# Recognition of a PurC-like domain by a helical minibinder

The target is a purine catabolism PurC-like domain-containing protein from Pseudomonadota, and the sequence used may represent one domain of it.

Target sequence: MPLRISDIVNLPELRTRIFAGSKGIHNTLSWAHVCELSDPTEWLGEGHLLMTTGIGIPKKPKVQAKYIERLSQAGLAGMMIGENMQAPEDLSALAEAAEKFNFPILMTEYGVPFASVTRAVYDAERQ

Starting minibinder, 85 residues: MKTNFEVMLEVSDDVIDILKERGSPLTEKELTKIFLDKWEARGRSAELFAQLGMYLLIEKSAAGDPTAEDQIAALENFKKQRRKR

The predicted pose of the binder on its target:
């Protein structure tokens, strides 16, 4: 069974919740990786879960919307933001774009290592 | 002009070759030094290396008492994901 974004949310040890774009919760993913670039599609693509501290998320609303549009159009499965790390305080435009494109944005509780998420994805892909 | 993607594939191949010649795994510290040294030797910055999530890949590749073959497989999978973008 391919791993879905909903499976990440349903693993209680990952303490991850959906922030926006819930219509995309069934997107399948095969790889999860960190990228802090302003345009992560230079590094990630089809079926990938973007993981980020939020430092690469643009602050300006129109640029936030473009950031999500590019990720969605490149075929990424979704993104995961480390909660209480380096994301902009106002993510309302990011969330709005996520809903528009059915692009799931997850929030993972502070203190959960990104490596725990990548291990879960890697173990499922090997099965 | 080589992209970051192309340079990282070359660096990954260099690390895979080292693992194949050794026949034994590299520690996290050794992987970090070798990977970063080869990345920087090709004119790329340590800041960019971090932004591309390479420390996470290295941490994962060294975790769980891996064999050299385990580390090669992790790097080959990384290269495969790069090609699928």
């Amino acid at each position: 069974m391919p791993l879905r974004i909903s499976d990440i949310v349903n693993l209680p040890e990952l303490r991850t919740r959906i922030f926006a774009g819930s219509k995309g919760i069934h997107n399948t993913l095969s790889w999860a990786h960190v990228c802090e670039l302003s345009d992560p599609t230079e590094w990630l693509g089809e079926g990938h879960l973007l993981m980020t501290t939020g430092i690469g998320i643009p602050k300006k609303p129109k640029v936030q919307a473009k950031y999500i549009e590019r990720l969605s159009q490149a075929g990424l499965a979704g993104m995961m933001i480390g909660e209480n790390m380096q994301a902009p305080e106002d993510l309302s435009a990011l969330a709005e774009a996520a809903e528009k494109f059915n692009f799931p944005i997850l929030m993972t509780e502070y203190g959960v290592p990104f490596a725990s998420v990548t291990r879960a994805v890697y173990d499922a892909e090997r099965q | 002009m080589k992209t970051n993607f192309e340079v990282m594939l070359e660096v990954s191949d260099d690390v895979i070759d080292i693992l194949k010649e050794r026949g034994s795994p590299l520690t996290e510290k050794e992987l970090t030094k070798i990977f970063l040294d080869k990345w920087e030797a090709r004119g790329r910055s340590a800041e960019l290396f971090a932004q591309l999530g390479m420390y996470l890949l290295i941490e994962k590749s060294a975790a769980g008492d891996p064999t050299a073959e385990d580390q090669i497989a992790a790097l080959e999978n990384f290269k495969k994901q790069r090609r699928k973008r």

The site on the target comprises strand residues Trp31, His33, Val34 and His48, a loop bearing Glu36 and Leu37, a helical segment with Thr41, Glu42 and Trp43, and a helical face from Phe114 to Tyr122. All structures and effects on binding described here are computed, not measured. Every mutation is in the binder, and each mutant is made from and compared with the best design so far, called the working design.

## 1. p.Leu56Asp

With p.Leu56Asp in helix 4, predicted affinity is much lower. Leu56 lies against target Val34, Phe114, Ala115 and Thr118, and the mutant cannot be placed reliably. In this background, the interface probably depends on leucine covering that largely nonpolar patch, which a short, charged side chain does less well.

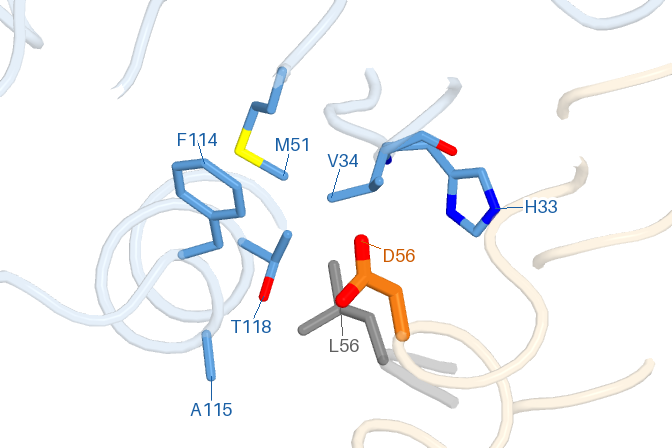
p.Leu56Asp overlaid on the working design's pose, with the old side chain gray, the new one orange, and target residues including Val34, Phe114, Ala115 and Thr118 blue. The close-ups each come from a single predicted structure, whose polar contacts are dashed; only those that persist from model to model count as bonds in the text.

## 2. p.Phe78Leu

The helix 5 mutation p.Phe78Leu is predicted to be strongly deleterious. Phe78 meets target Trp31 and Trp43, whereas the mutant has no well-defined binding mode. Leucine retains hydrophobicity, so the loss suggests that the reach or flat face of the ring matters beside these tryptophans.

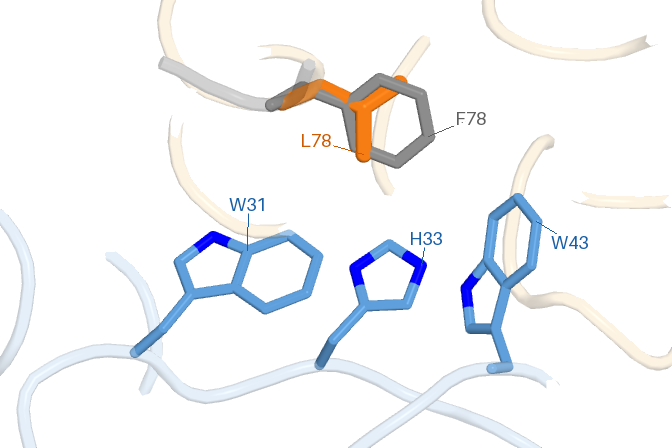
p.Phe78Leu beside target Trp31, His33 and Trp43.

## 3. p.Lys60Tyr

Introducing p.Lys60Tyr into helix 4 greatly improves predicted binding, and this mutant becomes the working design. Lys60 rests on target Tyr122; the tyrosine instead lies against target Thr118 and forms a backbone-mediated hydrogen bond with Arg119. Nearby, binder Gly53 gains backbone hydrogen bonds to target His33 and Val34, and binder Leu56 reaches that same histidine. The rigid ring may seat this whole stretch more closely against the target strand.

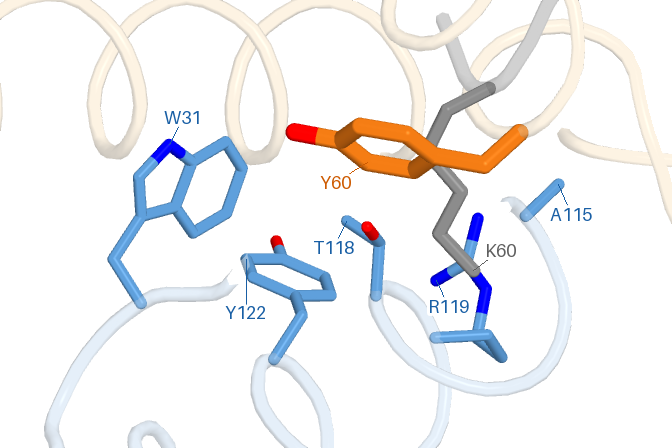
p.Lys60Tyr among target Trp31, Ala115, Thr118, Arg119 and Tyr122.

## 4. p.Phe5Ser and p.Gln51Phe

Together, p.Phe5Ser in helix 1 and p.Gln51Phe in helix 3 sharply reduce predicted binding. No dependable complex emerges. In the working design, Phe5 only grazes target Trp43, while Gln51 pairs its backbone with target Glu36 and lies against Glu36 and Leu37. Serine might loosen the binder's fold, or phenylalanine might disturb the backbone pairing, but the effects cannot be separated.

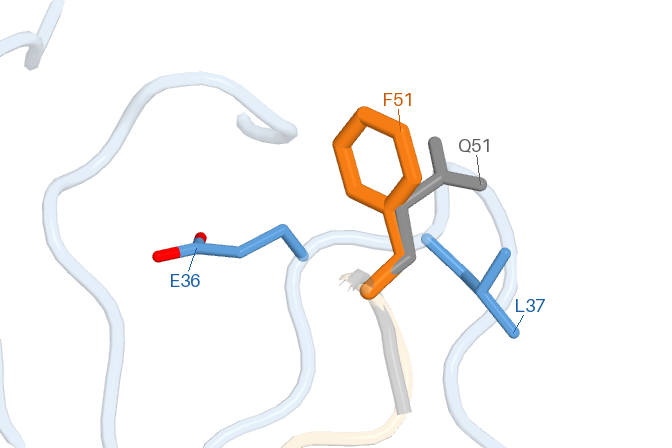
p.Gln51Phe next to target Glu36 and Leu37.

## 5. p.Ala74Phe

For p.Ala74Phe in helix 5, predicted affinity is far lower. Ala74 has a backbone hydrogen bond with target Tyr122, which gives way to phenylalanine packing against target Trp31 and Tyr122. Binder Leu57 also reaches Trp31, but binder Gly53 loses its bond to target His33, and Leu56 leaves target His33 and Thr118. This particular ring appears to gain its contacts at the expense of the central interface.

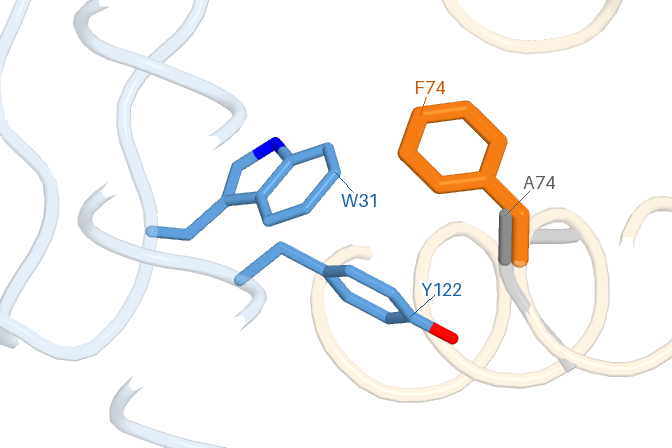
p.Ala74Phe with target Trp31 and Tyr122.

## 6. p.Leu52Gln and p.Arg85Lys

The pair p.Leu52Gln and p.Arg85Lys is predicted to be highly deleterious, leaving the binder's placement uncertain. Leu52, in helix 3, nestles against target Leu37 and Trp43 and makes backbone hydrogen bonds with His33 and Trp43. The terminal Arg85 bonds to the backbone of target Glu42. A polar amide plausibly suits the leucine's hydrophobic niche poorly, although the lysine may contribute.

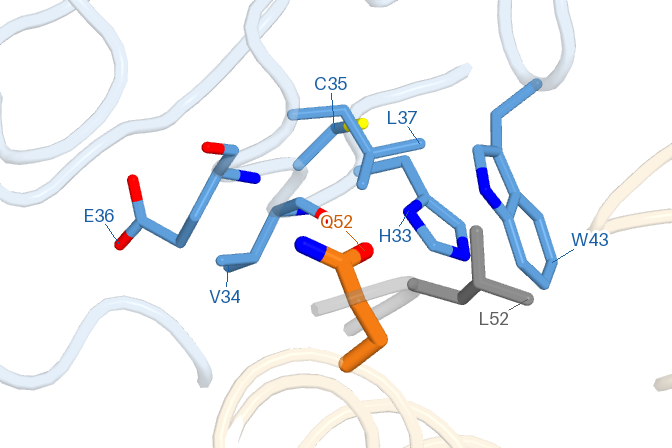
p.Leu52Gln amid target His33, Val34, Leu37 and Trp43.

## 7. p.Leu57Phe

With p.Leu57Phe in helix 4, predicted binding is reduced. Either side chain only brushes target His33, and the differences lie elsewhere. Binder Gly53 loses its bond to His33, Leu56 loses target Thr118, and Tyr60 exchanges its bond to target Arg119 for packing against Tyr122. The larger residue seems to shift its neighbours without adding useful contact.

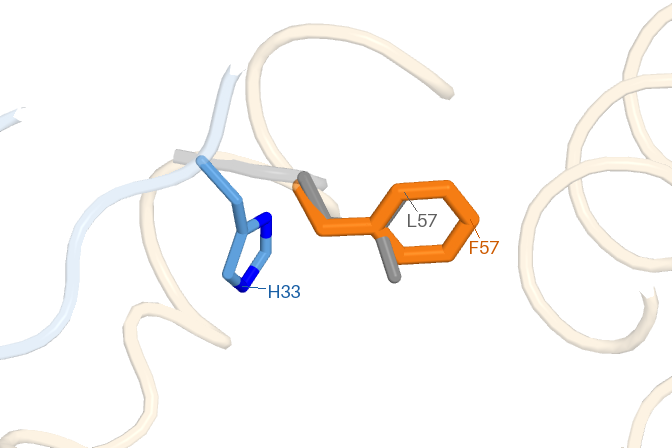
p.Leu57Phe near target His33.

## 8. p.Met8Ile and p.Gly53Leu

Combining p.Met8Ile with p.Gly53Leu gives much lower predicted affinity and no trustworthy bound structure. Met8, in helix 1, contacts target Trp43, and the loop residue Gly53 hydrogen-bonds through its backbone to target His33 and Val34. Such a close approach may leave no room for leucine, though the branched isoleucine could also fit poorly.

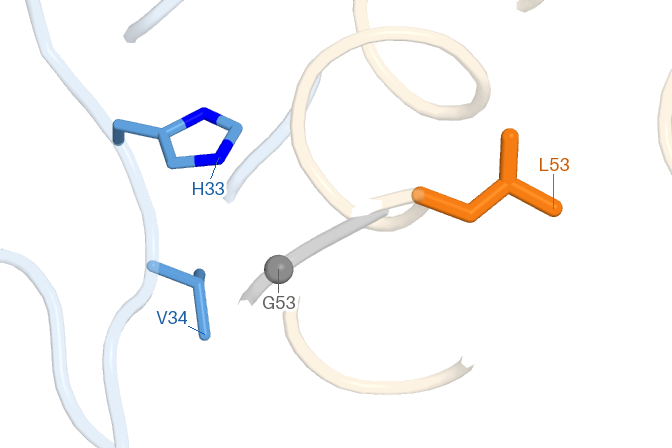
p.Gly53Leu overlaid on the working design's pose, beside target His33 and Val34.

## 9. p.Ala74Glu

The mutation p.Ala74Glu is predicted to be deleterious. Alanine's backbone bond to target Tyr122 dwindles to a marginal contact. Although binder Tyr60 picks up Tyr122, Leu56 loses target His33 and Thr118, and Glu59 loses target Ala115. The carboxylate apparently offers nothing to offset these losses along helix 4.

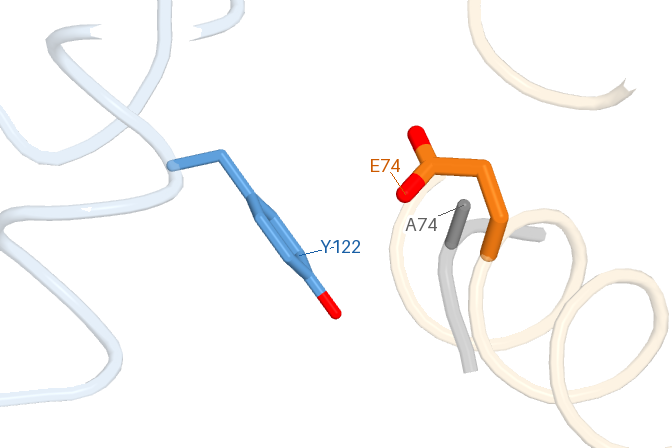
p.Ala74Glu near target Tyr122.

## 10. p.Leu52Phe and p.Asn77Leu

When p.Leu52Phe accompanies p.Asn77Leu, predicted binding is greatly reduced. The working design sets Leu52 against target Leu37 and Trp43, and Asn77 of helix 5 against target Tyr122; the mutant has no reliable orientation. Both replacements are hydrophobic, so poor shape at position 52 is a possible cause, as is loss of the amide at 77.

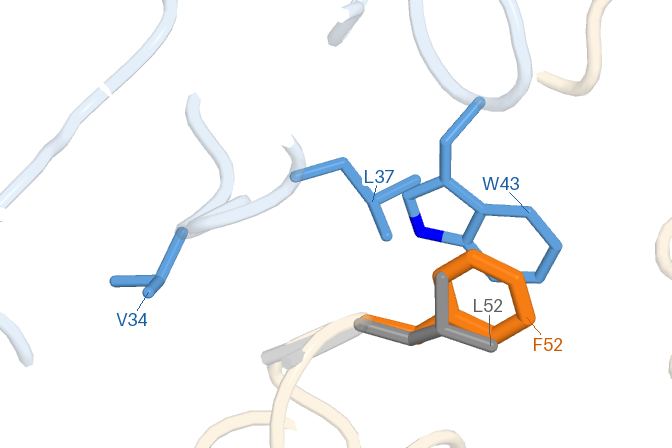
p.Leu52Phe with target Val34, Leu37 and Trp43.

## 11. p.Gln51Tyr and p.Leu52Trp

The adjacent mutations p.Gln51Tyr and p.Leu52Trp lower predicted affinity steeply. The original residues make backbone hydrogen bonds with target Glu36, His33 and Trp43, and no convincing complex is obtained after their replacement. Because hydrogen bonds demand close spacing, bulky rings here could hold the chains too far apart.

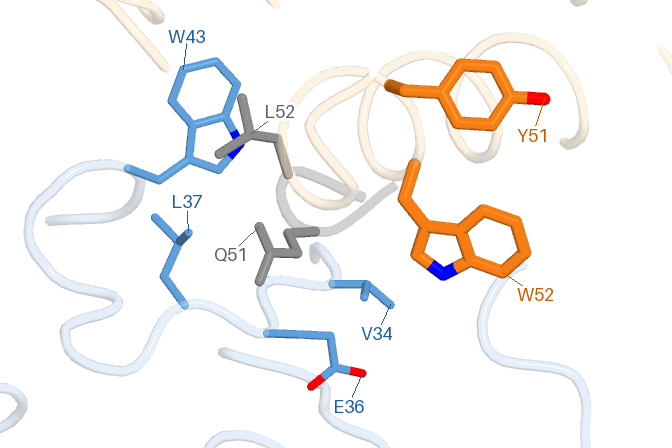
p.Gln51Tyr and p.Leu52Trp overlaid on the working design's pose, with target Val34, Glu36, Leu37 and Trp43.

## 12. p.Asn4Leu and p.Leu52Trp

Pairing p.Asn4Leu with p.Leu52Trp is predicted to be severely deleterious. The bound arrangement is again uncertain. Asn4, in helix 1, scarcely reaches target Trp43, whereas Leu52 both packs and bonds there. Every mutant replacing Leu52 fares badly, which suggests a need for leucine's shape, although each carries a second mutation.

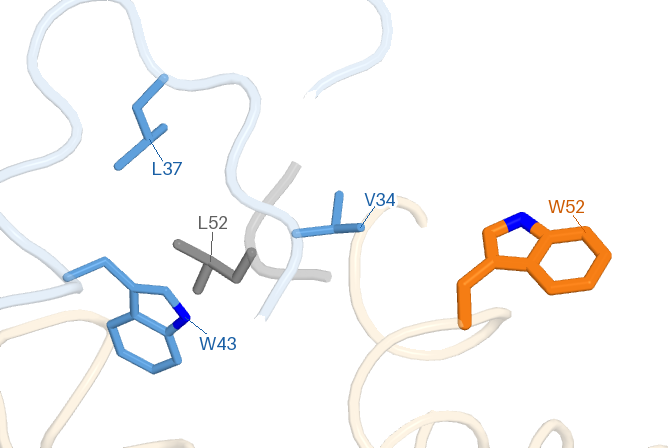
p.Leu52Trp overlaid on the working design's pose, with target Val34, Leu37 and Trp43.

## 13. p.Leu56Asp and p.Ser61Leu

With p.Leu56Asp and p.Ser61Leu in helix 4, predicted affinity is higher, and both join p.Lys60Tyr in the working design. Asp56 keeps target Val34 and Phe114 but relinquishes His33, Ala115 and Thr118. Ser61 skims target Arg119, while Leu61 has no consistent target partner. Binder Leu57 gains target Trp31 and Tyr60 gains target Ala115 and Tyr122, though Gly53 loses its bond to target His33.

The contrast with mutant 1 shows that background matters. Tyr60 may now cover surface vacated by Leu56, and Leu61 may stabilize the helix, but neither new mutation can be credited alone.

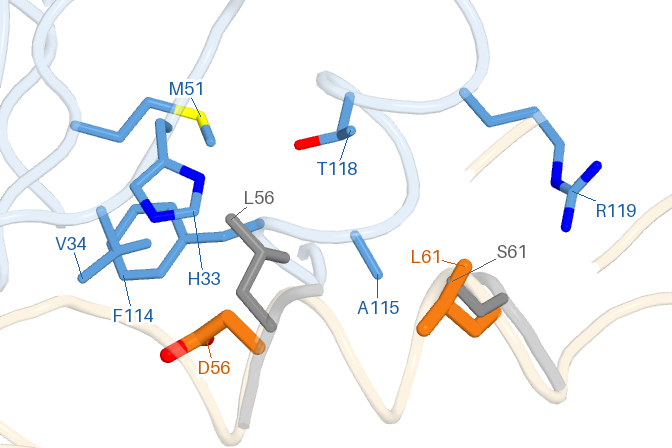
p.Leu56Asp and p.Ser61Leu with target His33, Val34, Phe114, Ala115, Thr118 and Arg119.

## 14. p.Leu57Gln and p.Glu59Ala

The helix 4 pair p.Leu57Gln and p.Glu59Ala reduces predicted binding. Position 57 switches from target Trp31 to His33, and alanine hardly reaches target Ala115, against which Glu59 rests. Less nonpolar cover for the tryptophan, a shorter reach at 59, or both could be responsible.

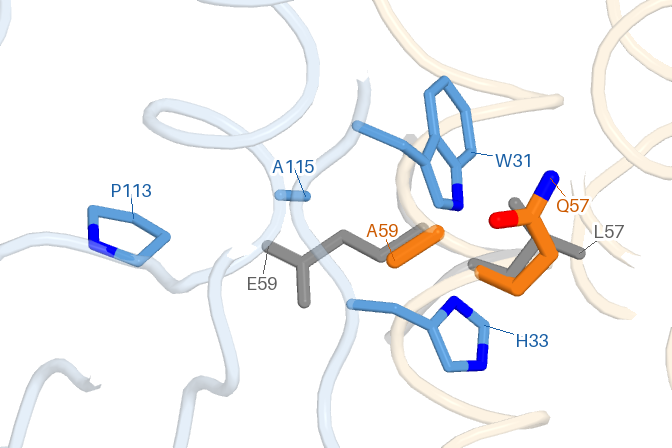
p.Leu57Gln and p.Glu59Ala with target Trp31, His33, Pro113 and Ala115.

## 15. p.Glu59Gln and p.Phe78Leu

For p.Glu59Gln with p.Phe78Leu, predicted affinity is lower. Gln59 preserves the contact with target Ala115, but where Phe78 spans target Trp31 and His33, leucine retains only Trp31. Binder Arg82 loses its bond to the target Trp43 backbone, while Gln81 gains target Ser30 and switches to a backbone-mediated bond with His48. Together with mutant 2, this points to a preference for the ring at 78.

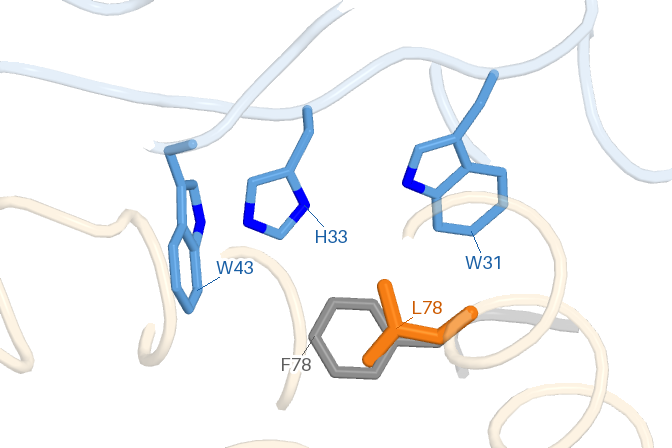
p.Phe78Leu with target Trp31, His33 and Trp43.

## 16. p.Arg82Leu

In helix 5, p.Arg82Leu is predicted to be beneficial and is carried forward. Leucine still lies against target Trp43 but cannot reproduce arginine's hydrogen bond to its backbone. Binder Tyr60 gains target Trp31 and Gln81 gains target Ser30, while Ala63 loses a backbone bond to target Arg119. The arginine's bond may not have repaid the cost of partly burying a charge.

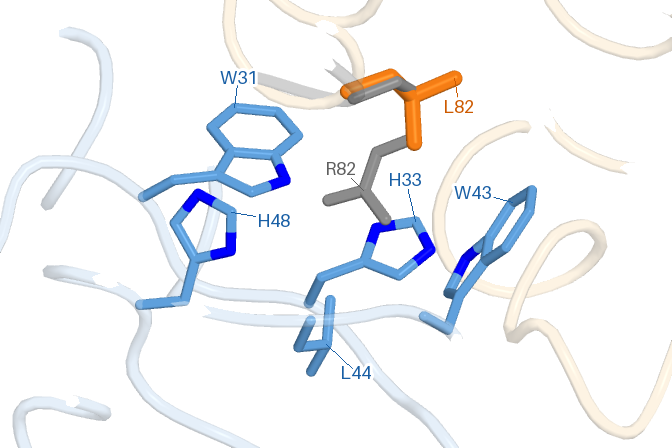
p.Arg82Leu among target Trp31, His33, Trp43, Leu44 and His48.

## 17. p.Phe5Ile and p.Ala74Trp

After p.Phe5Ile and p.Ala74Trp, predicted binding is improved, and both enter the working design. Ile5 keeps target Trp43 and gives up Glu42. Trp74 lies against target Arg119 and Tyr122, where alanine only grazed the tyrosine. Binder Tyr60 leaves Tyr122 and adds a hydrogen bond to Arg119; Arg85 gains packing with target Glu42, and Gln81 loses it with target Ser30.

An indole suits both arginine and aromatic partners, and the phenylalanine of mutant 5 did not engage Arg119. That may explain the difference, but the background and position 5 also differ.

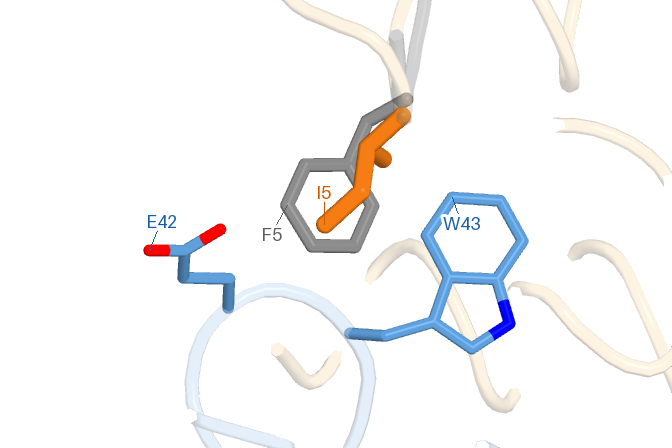
p.Phe5Ile beside target Glu42 and Trp43.

## 18. p.Gln51Lys and p.Leu82Trp

The combination of p.Gln51Lys and p.Leu82Trp leaves predicted binding essentially unchanged and is not retained. Lys51 preserves the backbone pairing with target Glu36 and the contact with Leu37. Trp82 extends beyond target Trp43 to Trp31, His33, Leu44 and His48, and bonds to the Trp43 backbone. However, binder Gln81 and Lys84 lose hydrogen bonds to target His48 and Ser30, respectively, so gains and losses may cancel.

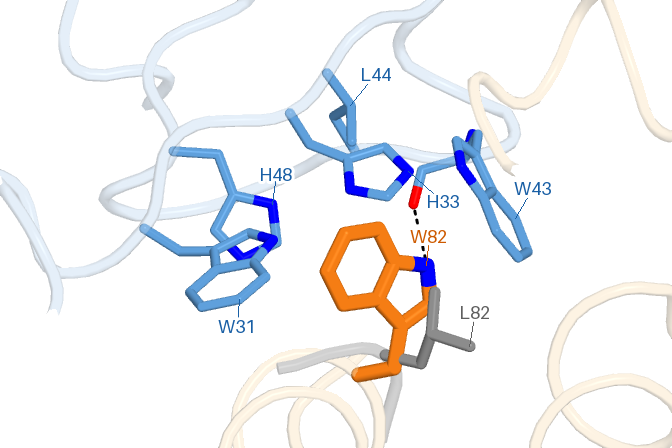
p.Leu82Trp among target Trp31, His33, Trp43, Leu44 and His48.

## 19. p.Ala73Trp and p.Arg85Thr

With p.Ala73Trp in helix 5 and p.Arg85Thr at the terminus, predicted affinity is lower. Ala73 hardly meets target Tyr122, whereas Trp73 reaches target Glu125 and Arg126, and binder Asp70 gains a salt bridge to Arg126. Thr85 keeps target Trp43 and Leu44, bonding to the Trp43 backbone, but loses Thr41 and Glu42. Binder Leu57 and Tyr60 both leave target Trp31, and Tyr60 also leaves Ala115. Gains at the rim seem not to compensate for these losses.

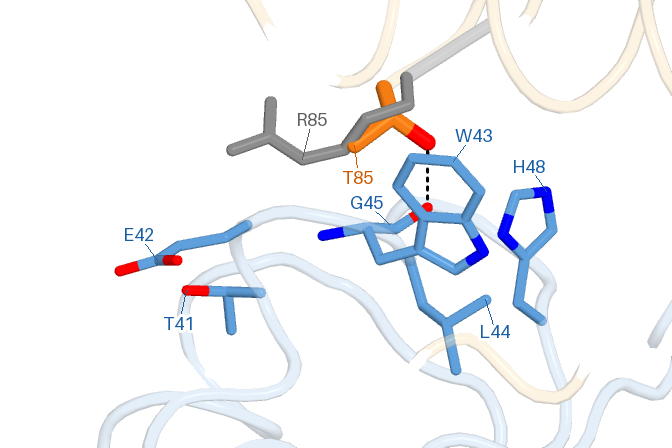
p.Arg85Thr with target Thr41, Glu42, Trp43 and Leu44.

## The resulting interface

Mutant 17 is the best overall, with much higher predicted affinity than the starting design and a confidently modelled interface. It carries p.Phe5Ile, p.Leu56Asp, p.Lys60Tyr, p.Ser61Leu, p.Ala74Trp and p.Arg82Leu.

Final sequence: MKTNIEVMLEVSDDVIDILKERGSPLTEKELTKIFLDKWEARGRSAELFAQLGMYDLIEYLAAGDPTAEDQIAWLENFKKQLRKR

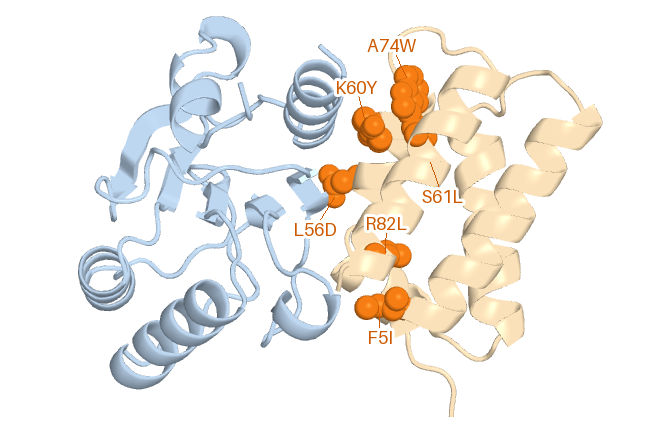
The final complex, with the target pale blue, the binder pale orange and side chains that differ from the start as orange spheres.

## What the target wants from a binder

The predictions favor a close backbone fit between binder residues 51 to 53 and target His33, Val34 and Glu36, with leucine at 52 and glycine at 53. Around it, they favor hydrophobic cover for the target's tryptophans: binder Ile5, Met8, Leu52 and Leu82 on Trp43, and Leu57, Tyr60 and Phe78 on Trp31. Aromatic residues at binder positions 60 and 74 suit the target helix bearing Arg119 and Tyr122, while polar Gln81, Lys84 and Arg85 supply hydrogen bonds at the edge. Tyr60 and Leu82 have support from single mutations; Asp56 with Leu61, and Ile5 with Trp74, are favored only as pairs.

The predictions disfavor polar or aromatic replacements for Leu52, leucine at 78, phenylalanine at 57, and phenylalanine or glutamate at 74, as well as Asp56 alone in the starting design. They also weigh against adding contacts at the rim when central packing is lost in exchange.